Designing a minibinder against a catechol 2,3-dioxygenase-like enzyme

A phenylalanine on a strand, followed closely by a proline-containing loop, marks this site on a catechol 2,3-dioxygenase-like lactoylglutathione lyase family enzyme. Two arginines and a glycine-rich loop also contribute to the surface. All structures and binding effects described here are computed predictions, and none is an experimental measurement.

Target: MPGISVRYIVDDVDAAVEFYTQHLGFSVAFRPAPGFAILTRDGFRLLVSGMTGPGGAPQAMPDGRKPEPGGWNRIQIEVADLETEVAALRQAGARFRNEIVQGMGGKQILLEDPAGNPIELFEAPKK

Starting binder, 63 residues: SLKEKEIWRARRNGKEFIVYKLDDGSHKLKIYDENGNLIYEKQFPASDKDAFEKIADIIEERE

Predicted complex (target, then binder):
Amino acid sequence: MPGISVRYIVDDVDAAVEFYTQHLGFSVAFRPAPGFAILTRDGFRLLVSGMTGPGGAPQAMPDGRKPEPGGWNRIQIEVADLETEVAALRQAGARFRNEIVQGMGGKQILLEDPAGNPIELFEAPKK
Amino acid sequence: SLKEKEIWRARRNGKEFIVYKLDDGSHKLKIYDENGNLIYEKQFPASDKDAFEKIADIIEERE
């Protein structure tokens, strides 16, 4: 059965692989070329595609729009202690779009990968 | 006649997975069992811009 994955466009595949594997618990499942990797965590697949080179992911649309990092659609990673994770990521030099937001559904923040793609870090409410 | 360049290799669950790029830009996946016997082979034409994703799906199904 074909699976479901998320694809992020990045400007530097090596930098993205380093970031996700060192800070967010991903492993490299498939690294066949400089411009493409598949990362996995907990059964989830993240496709990391460079902005240049061969393959379909970096190709411009017929109307001229080019795939690029960014936007607001994001993967969500649940963490046990958001304050601790955010502090460690700040110490490592990671960028964030906002500060921790507390709501009835829990705590969240938007982290950026090195290319500027959003990652939501989420802590569920305590009992 | 086309030369094959190994571009990726991994061993999982006793099997070995090897991906090649051929001189014409096509790609080939070979899978070997724990005894070194070839048990699967598939080639993807150079025009297949989804070859790597298809290869990854096959590896996941067969590992």
């Amino acid at each position: 059965m074909p699976g479901i994955s998320v694809r992020y466009i990045v400007d530097d595949v090596d930098a993205a692989v380093e970031f996700y594997t060192q800070h967010l618990g991903f492993s490299v499942a498939f690294r066949p070329a400089p411009g493409f990797a598949i990362l996995t965590r907990d059964g989830f697949r993240l496709l990391v595609s460079g902005m240049t080179g061969p393959g379909g992911a970096p190709q411009a649309m017929p109307d001229g729009r080019k795939p690029e990092p960014g936007g607001w659609n994001r993967i969500q990673i649940e963490v046990a202690d958001l304050e601790t994770e955010v502090a460690a990521l700040r110490q490592a030099g990671a960028r964030f779009r906002n500060e921790i937001v507390q709501g009835m559904g829990g705590k969240q923040i938007l982290l950026e990968d090195p290319a500027g793609n959003p990652i939501e870090l989420f802590e569920a409410p305590k009992k | 006649s086309l030369k094959e360049k190994e571009i990726w290799r991994a061993r999982r669950n006793g099997k070995e997975f090897i991906v090649y790029k051929l001189d014409d830009g096509s790609h080939k996946l070979k899978i070997y069992d724990e005894n070194g016997n070839l048990i699967y082979e598939k080639q993807f034409p150079a025009s297949d811009k989804d070859a790597f994703e298809k290869i990854a799906d096959i590896i996941e199904e067969r590992e």

The starting binder surrounds target F30 with W8 and V19 from its strands and F52, I55, A56 and I59 from its helix. Acidic residues on that helix pair with target R7 and R45. Each design below is made from, and compared with, the best design so far, called the template.

Design 1. K49L changes a binder loop lysine that rests against target G55 and G56. The design is predicted to bind better and becomes the template. Leucine touches the same glycines, and since they offer no charged partner for lysine, a nonpolar side chain probably suits them better.

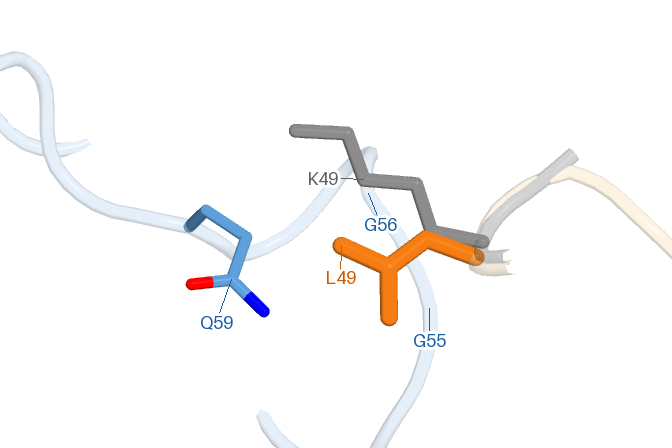
K49L beside target G55, G56 and Q59, with the old side chain in gray, the new one in orange and target residues in blue. Dashes in these pictures mark polar contacts in a single prediction; the discussion ignores those that don't recur across predictions.

Design 2. A56G/D57N/E60H alters the binder helix, where A56 touches target F30 and both D57 and E60 form salt bridges with target R45. Predicted binding improves, and all three substitutions are carried forward. Binder G56 only grazes target F30, I38 and R45, while N57 hydrogen-bonds to R45 and H60 lies against it. Glycine may let the helix settle closer, but no single substitution can be credited.

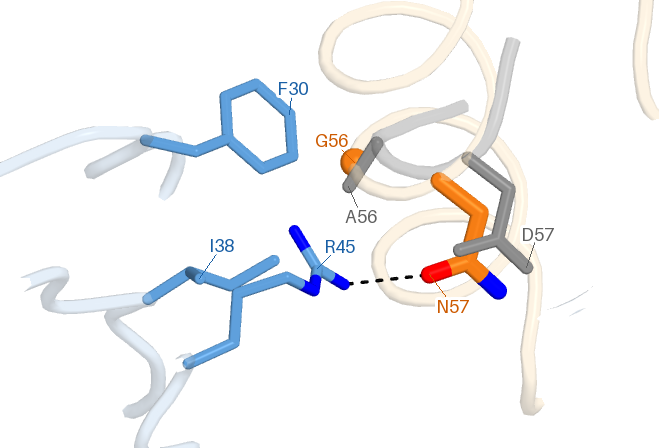
A56G and D57N with target F30, I38 and R45.

Design 3. L49Y puts an aromatic ring in place of the leucine covering target G55 and G56. This design is predicted to bind worse. Tyrosine keeps only the G55 contact, and binder W8 loses touch with target P32, suggesting that the bulkier residue disturbs the fit beyond its own loop.

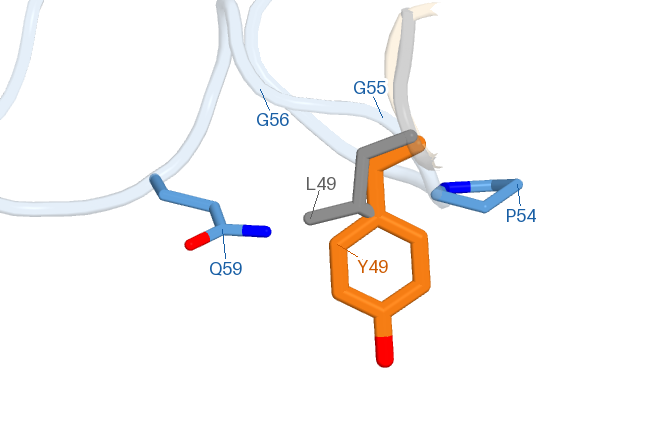
L49Y with target P54, G55, G56 and Q59.

Design 4. L49F/I55K/N57D changes the binder residues that meet the target's glycine pair, F30 and R45, respectively. Predicted binding is far worse, and no reliable bound arrangement emerges. A lysine charge beside the F30 ring is a plausible cost, though its effect cannot be separated from the others.

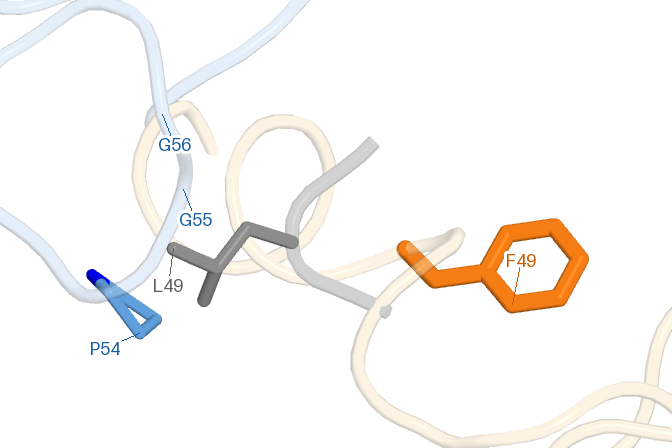
L49F laid onto the template's pose, with target P54, G55 and G56.

Design 5. E53D shortens the binder helix residue that forms a salt bridge with target R7. The design is predicted to bind far better and becomes the template. Aspartate keeps the salt bridge, so the pairing alone does not explain the gain. With one fewer rotatable bond, it may give up less freedom on binding or hold the helix at a more suitable distance.

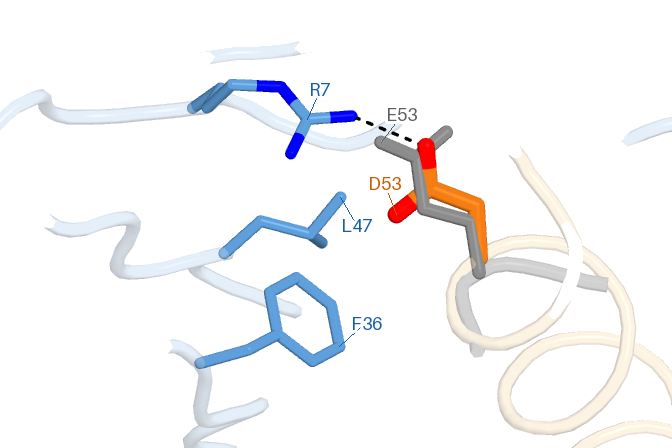
E53D with target R7, F36 and L47.

Design 6. L49Y is applied to the new template, in which binder L49 touches target G55 and G56 and also makes a backbone-to-backbone hydrogen bond with the latter. Again the prediction is for worse binding. This time tyrosine preserves all those interactions, so the contacts leave the preference for leucine unexplained.

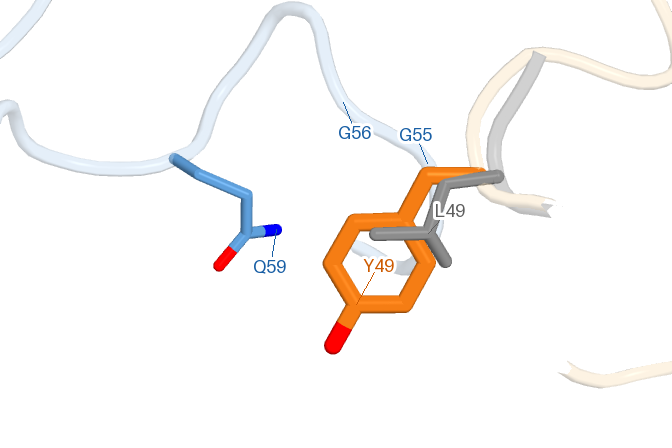
L49Y with target G55, G56 and Q59.

Design 7. F52Q replaces the binder helix ring that nestles among target F30, P32, A33 and F36. The design is predicted to bind worse. Glutamine reaches P32 and F36 but loses F30 and A33, and its polar amide is probably a poor match for this nonpolar patch.

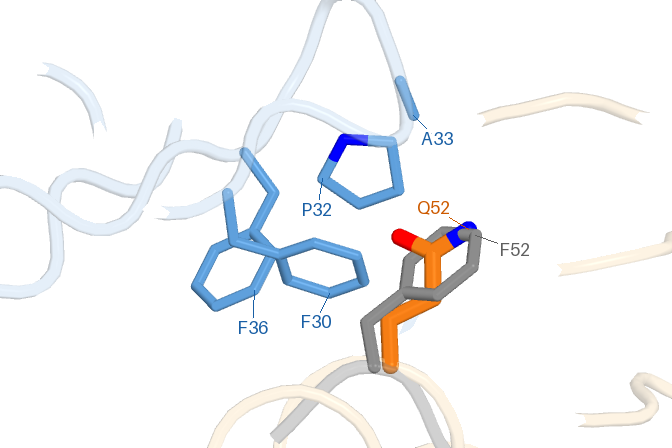
F52Q with target F30, P32, A33 and F36.

Design 8. I7M/L49N/D53W alters a binder strand residue that skims target P32, the leucine on the target's glycine loop, and the aspartate paired with target R7. Binding is predicted to be far worse, with the binder's placement uncertain. Tryptophan cannot form the salt bridge and adds considerable bulk, making it a likely contributor, but the other substitutions may matter too.

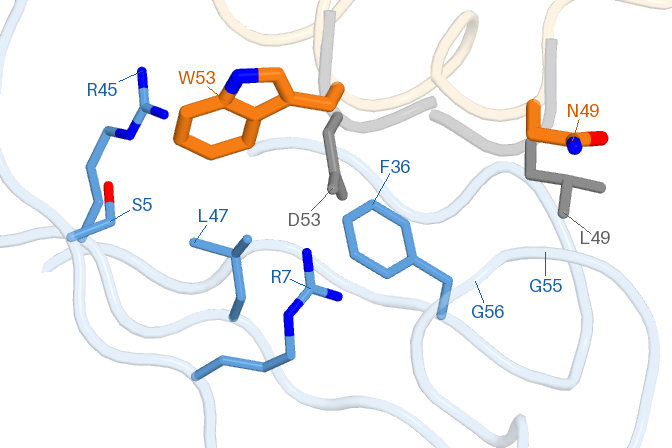
D53W and L49N with target residues including R7, F36, R45, G55 and G56.

Design 9. G56D adds an acidic side chain where the binder helix passes lightly over target F30, I38 and R45. The result is far worse predicted binding. Aspartate gains packing against F30 and I38 and a salt bridge to R45, yet binder R12 no longer packs against target A29, and binder I59 leaves F30. The side chain may wedge the helix away while burying a charge against nonpolar residues.

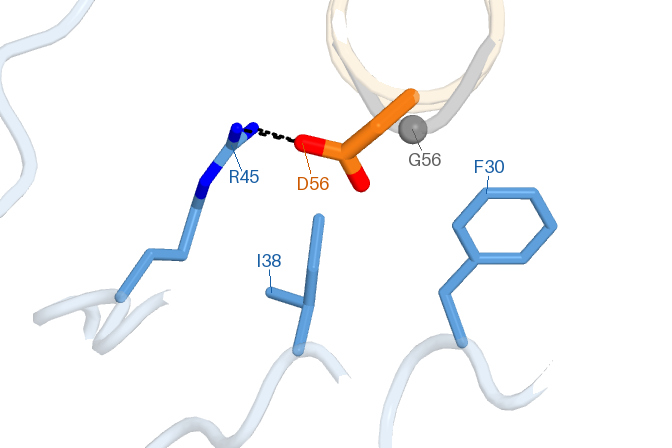
G56D on the binder, with target F30, I38 and R45.

Design 10. R12I/R62Y/E63K replaces binder R12, which lies against target A29 and hydrogen-bonds to its backbone, along with two C-terminal residues that make no lasting target contact. It is predicted to bind worse. None of the new residues engages the target consistently, so the lost A29 interaction is the likeliest cause, although this design does not isolate it.

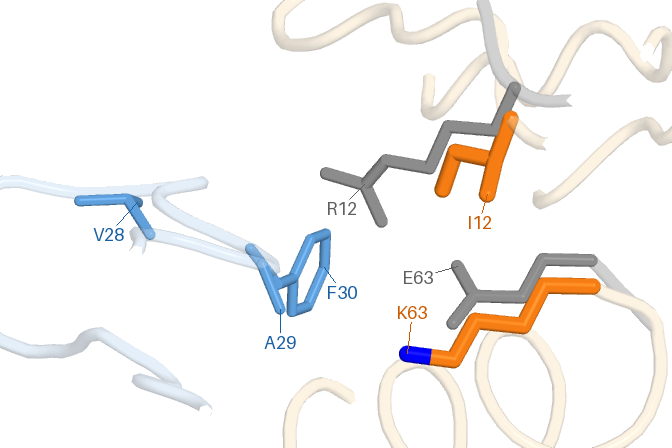
R12I and E63K with target V28, A29 and F30.

Design 11. F52I/D53S/I55V shrinks three binder helix residues: F52 on the target's nonpolar patch, D53 opposite target R7, and I55 against target F30. Predicted binding worsens greatly. I52 retains only target P32 and F36, S53 offers R7 a hydrogen bond in place of the salt bridge, and V55 still touches F30. Binder L49 also stops packing against target G56. Several losses probably add up.

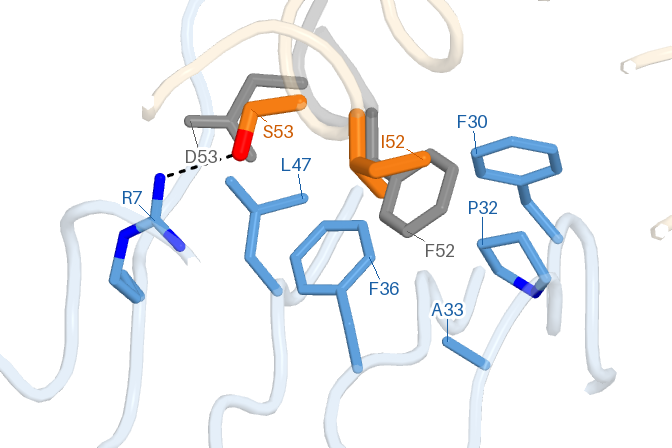
F52I and D53S with target R7, F30, P32, A33, F36 and L47.

Design 12. F52W enlarges the binder ring that contacts target F30, P32, A33 and F36. The design is predicted to bind worse. Tryptophan keeps all but F30, which glutamine and isoleucine also miss. The position therefore seems to need phenylalanine's particular shape, beyond simply being aromatic or nonpolar.

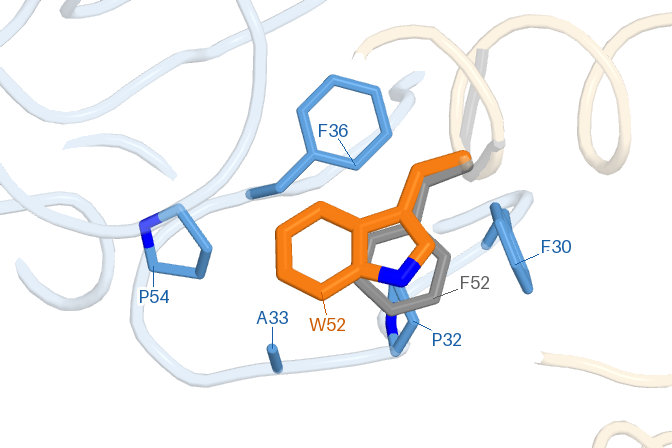
F52W with target F30, P32, A33, F36 and P54.

Design 13. I7Y/W8I/G56I changes binder I7, in glancing contact with target P32; W8, spread across target F30, R31 and P32; and the helix glycine near target F30, I38 and R45. Far worse binding is predicted, and the complex cannot be modelled with confidence. Losing the broad tryptophan surface and crowding the helix could each contribute.

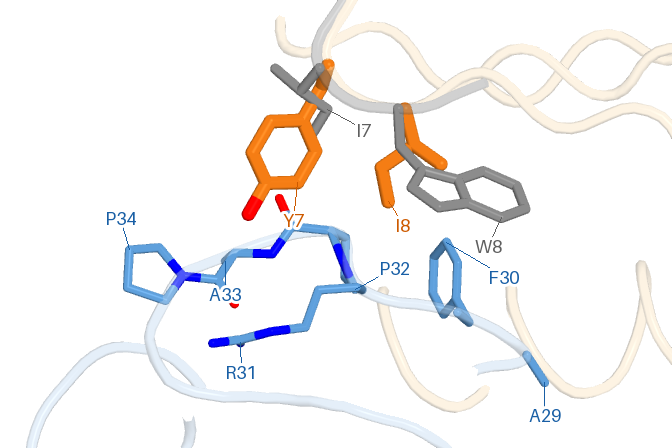
W8I and I7Y laid onto the template's pose, with target A29 through P34.

Design 14. K21T replaces a lysine on the binder's second strand that has no persistent target contact. Predicted binding is about the same, and the template keeps lysine. Threonine also stays clear of the target, consistent with a position outside the interface.

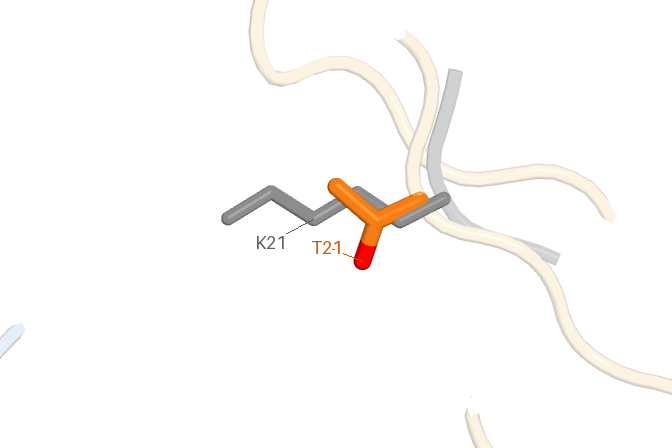
K21T, with no target residue near enough to be drawn.

Design 15. I7F/F52I/H60E affects binder residues that brush target P32, cover the nonpolar patch and lean on target R45, respectively. The design is predicted to bind far worse and has no dependable docked position. Removing F52 is a reasonable suspect given designs 7 and 12, but the individual effects are unresolved.

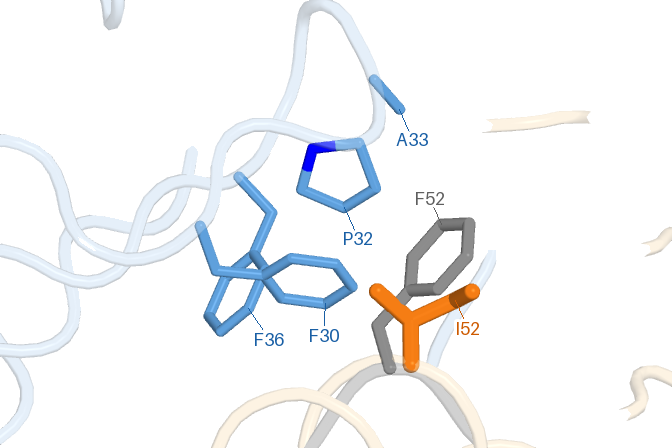
F52I with target F30, P32, A33 and F36.

Design 16. V19I adds one carbon to a binder strand residue that touches target F30. Predicted binding becomes far worse. Isoleucine still meets F30, but binder W8 loses contact with target R31. That is a small visible change for so large an effect; tight packing around F30 may leave no room for the extra carbon without displacing W8.

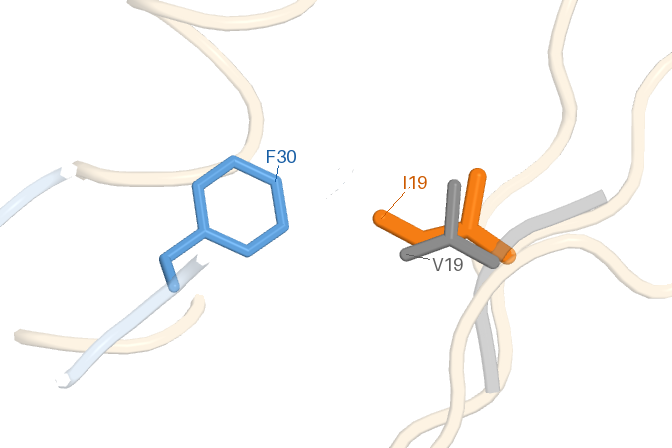
V19I with target F30.

Design 17. H60Y exchanges the binder histidine lying against target R45 for tyrosine. The design is predicted to bind about equally well, so histidine stays. Tyrosine also rests on R45, suggesting that either ring can supply a surface for the arginine.

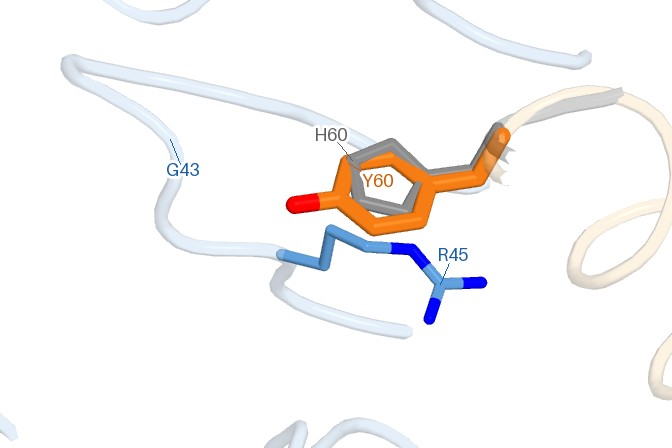
H60Y with target G43 and R45.

Design 18. R12G removes the binder side chain that touches target A29 and hydrogen-bonds to its backbone. Worse binding is predicted. Glycine makes no sustained target contact, and this single substitution supports the reading of design 10, though glycine may also loosen the binder's strand.

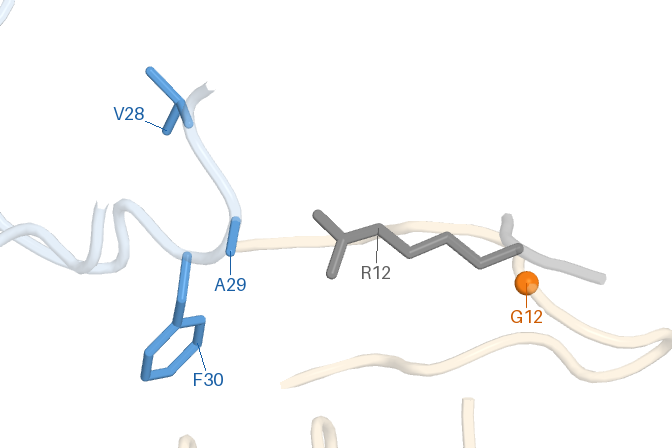
R12G with target V28, A29 and F30.

Design 19. K30R changes a lysine on the binder's third strand that does not regularly touch the target. Predicted binding is essentially unchanged, and the substitution is not kept. Arginine preserves the charge and likewise finds no stable target partner, which probably accounts for the neutral result.

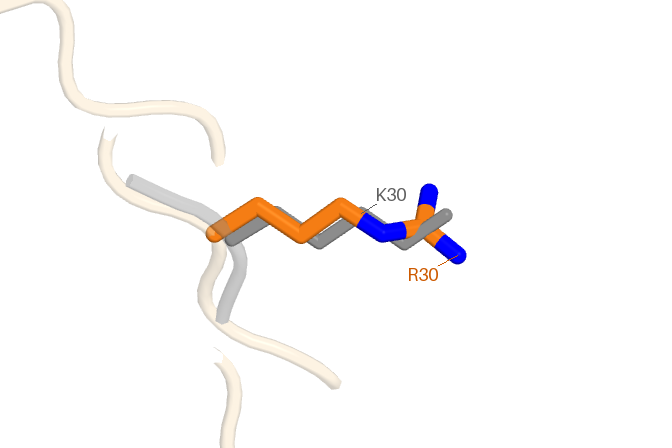
K30R on the binder, with no target residue near enough to be drawn.

The best design overall is design 5, which carries K49L/E53D/A56G/D57N/E60H relative to the start. It is predicted to bind far better than the starting binder, and its interface is modelled with confidence.

Final binder: SLKEKEIWRARRNGKEFIVYKLDDGSHKLKIYDENGNLIYEKQFPASDLDAFDKIGNIIHERE

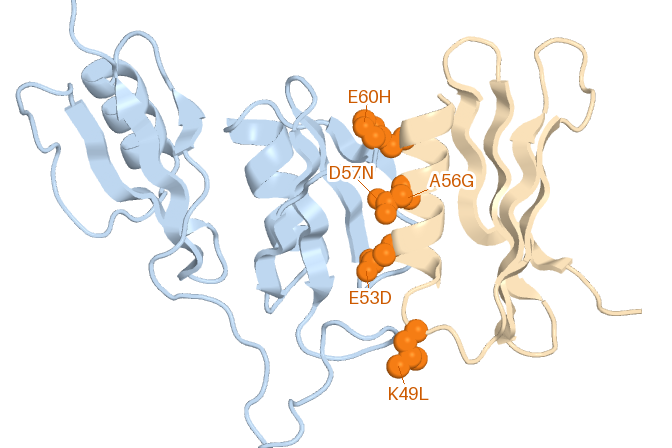
The final complex, with the target in pale blue, the binder in pale orange and side chains that differ from the start as orange spheres.

The predictions favor a closely fitted nonpolar enclosure for target F30, built from binder W8, V19, F52, I55 and I59. Shape appears to matter as much as hydrophobicity. Position 52 does best with phenylalanine, the only residue tried there that is seen to reach target F30 along with P32, A33 and F36, and position 19 strongly prefers valine to isoleucine. Binder position 56 is best kept very small: glycine arrives as part of a favorable combination, whereas aspartate is heavily penalized despite its new contacts. The case for W8, I55 and I59 rests mainly on their contacts, since none is changed alone.

Around that core, the predictions favor aspartate at binder position 53 to pair with target R7, the largest gain from a single substitution. They also favor leucine at 49 against the target's glycine loop and arginine at 12 to reach the backbone of target A29. Target R45 can be met by neutral residues, with asparagine at binder position 57 and histidine or tyrosine at 60. Binder positions 21 and 30 tolerate the substitutions tried. The changes to avoid for predicted binding are added bulk at 19, bulk or charge at 56, tyrosine at 49, and the removal of F52 or R12.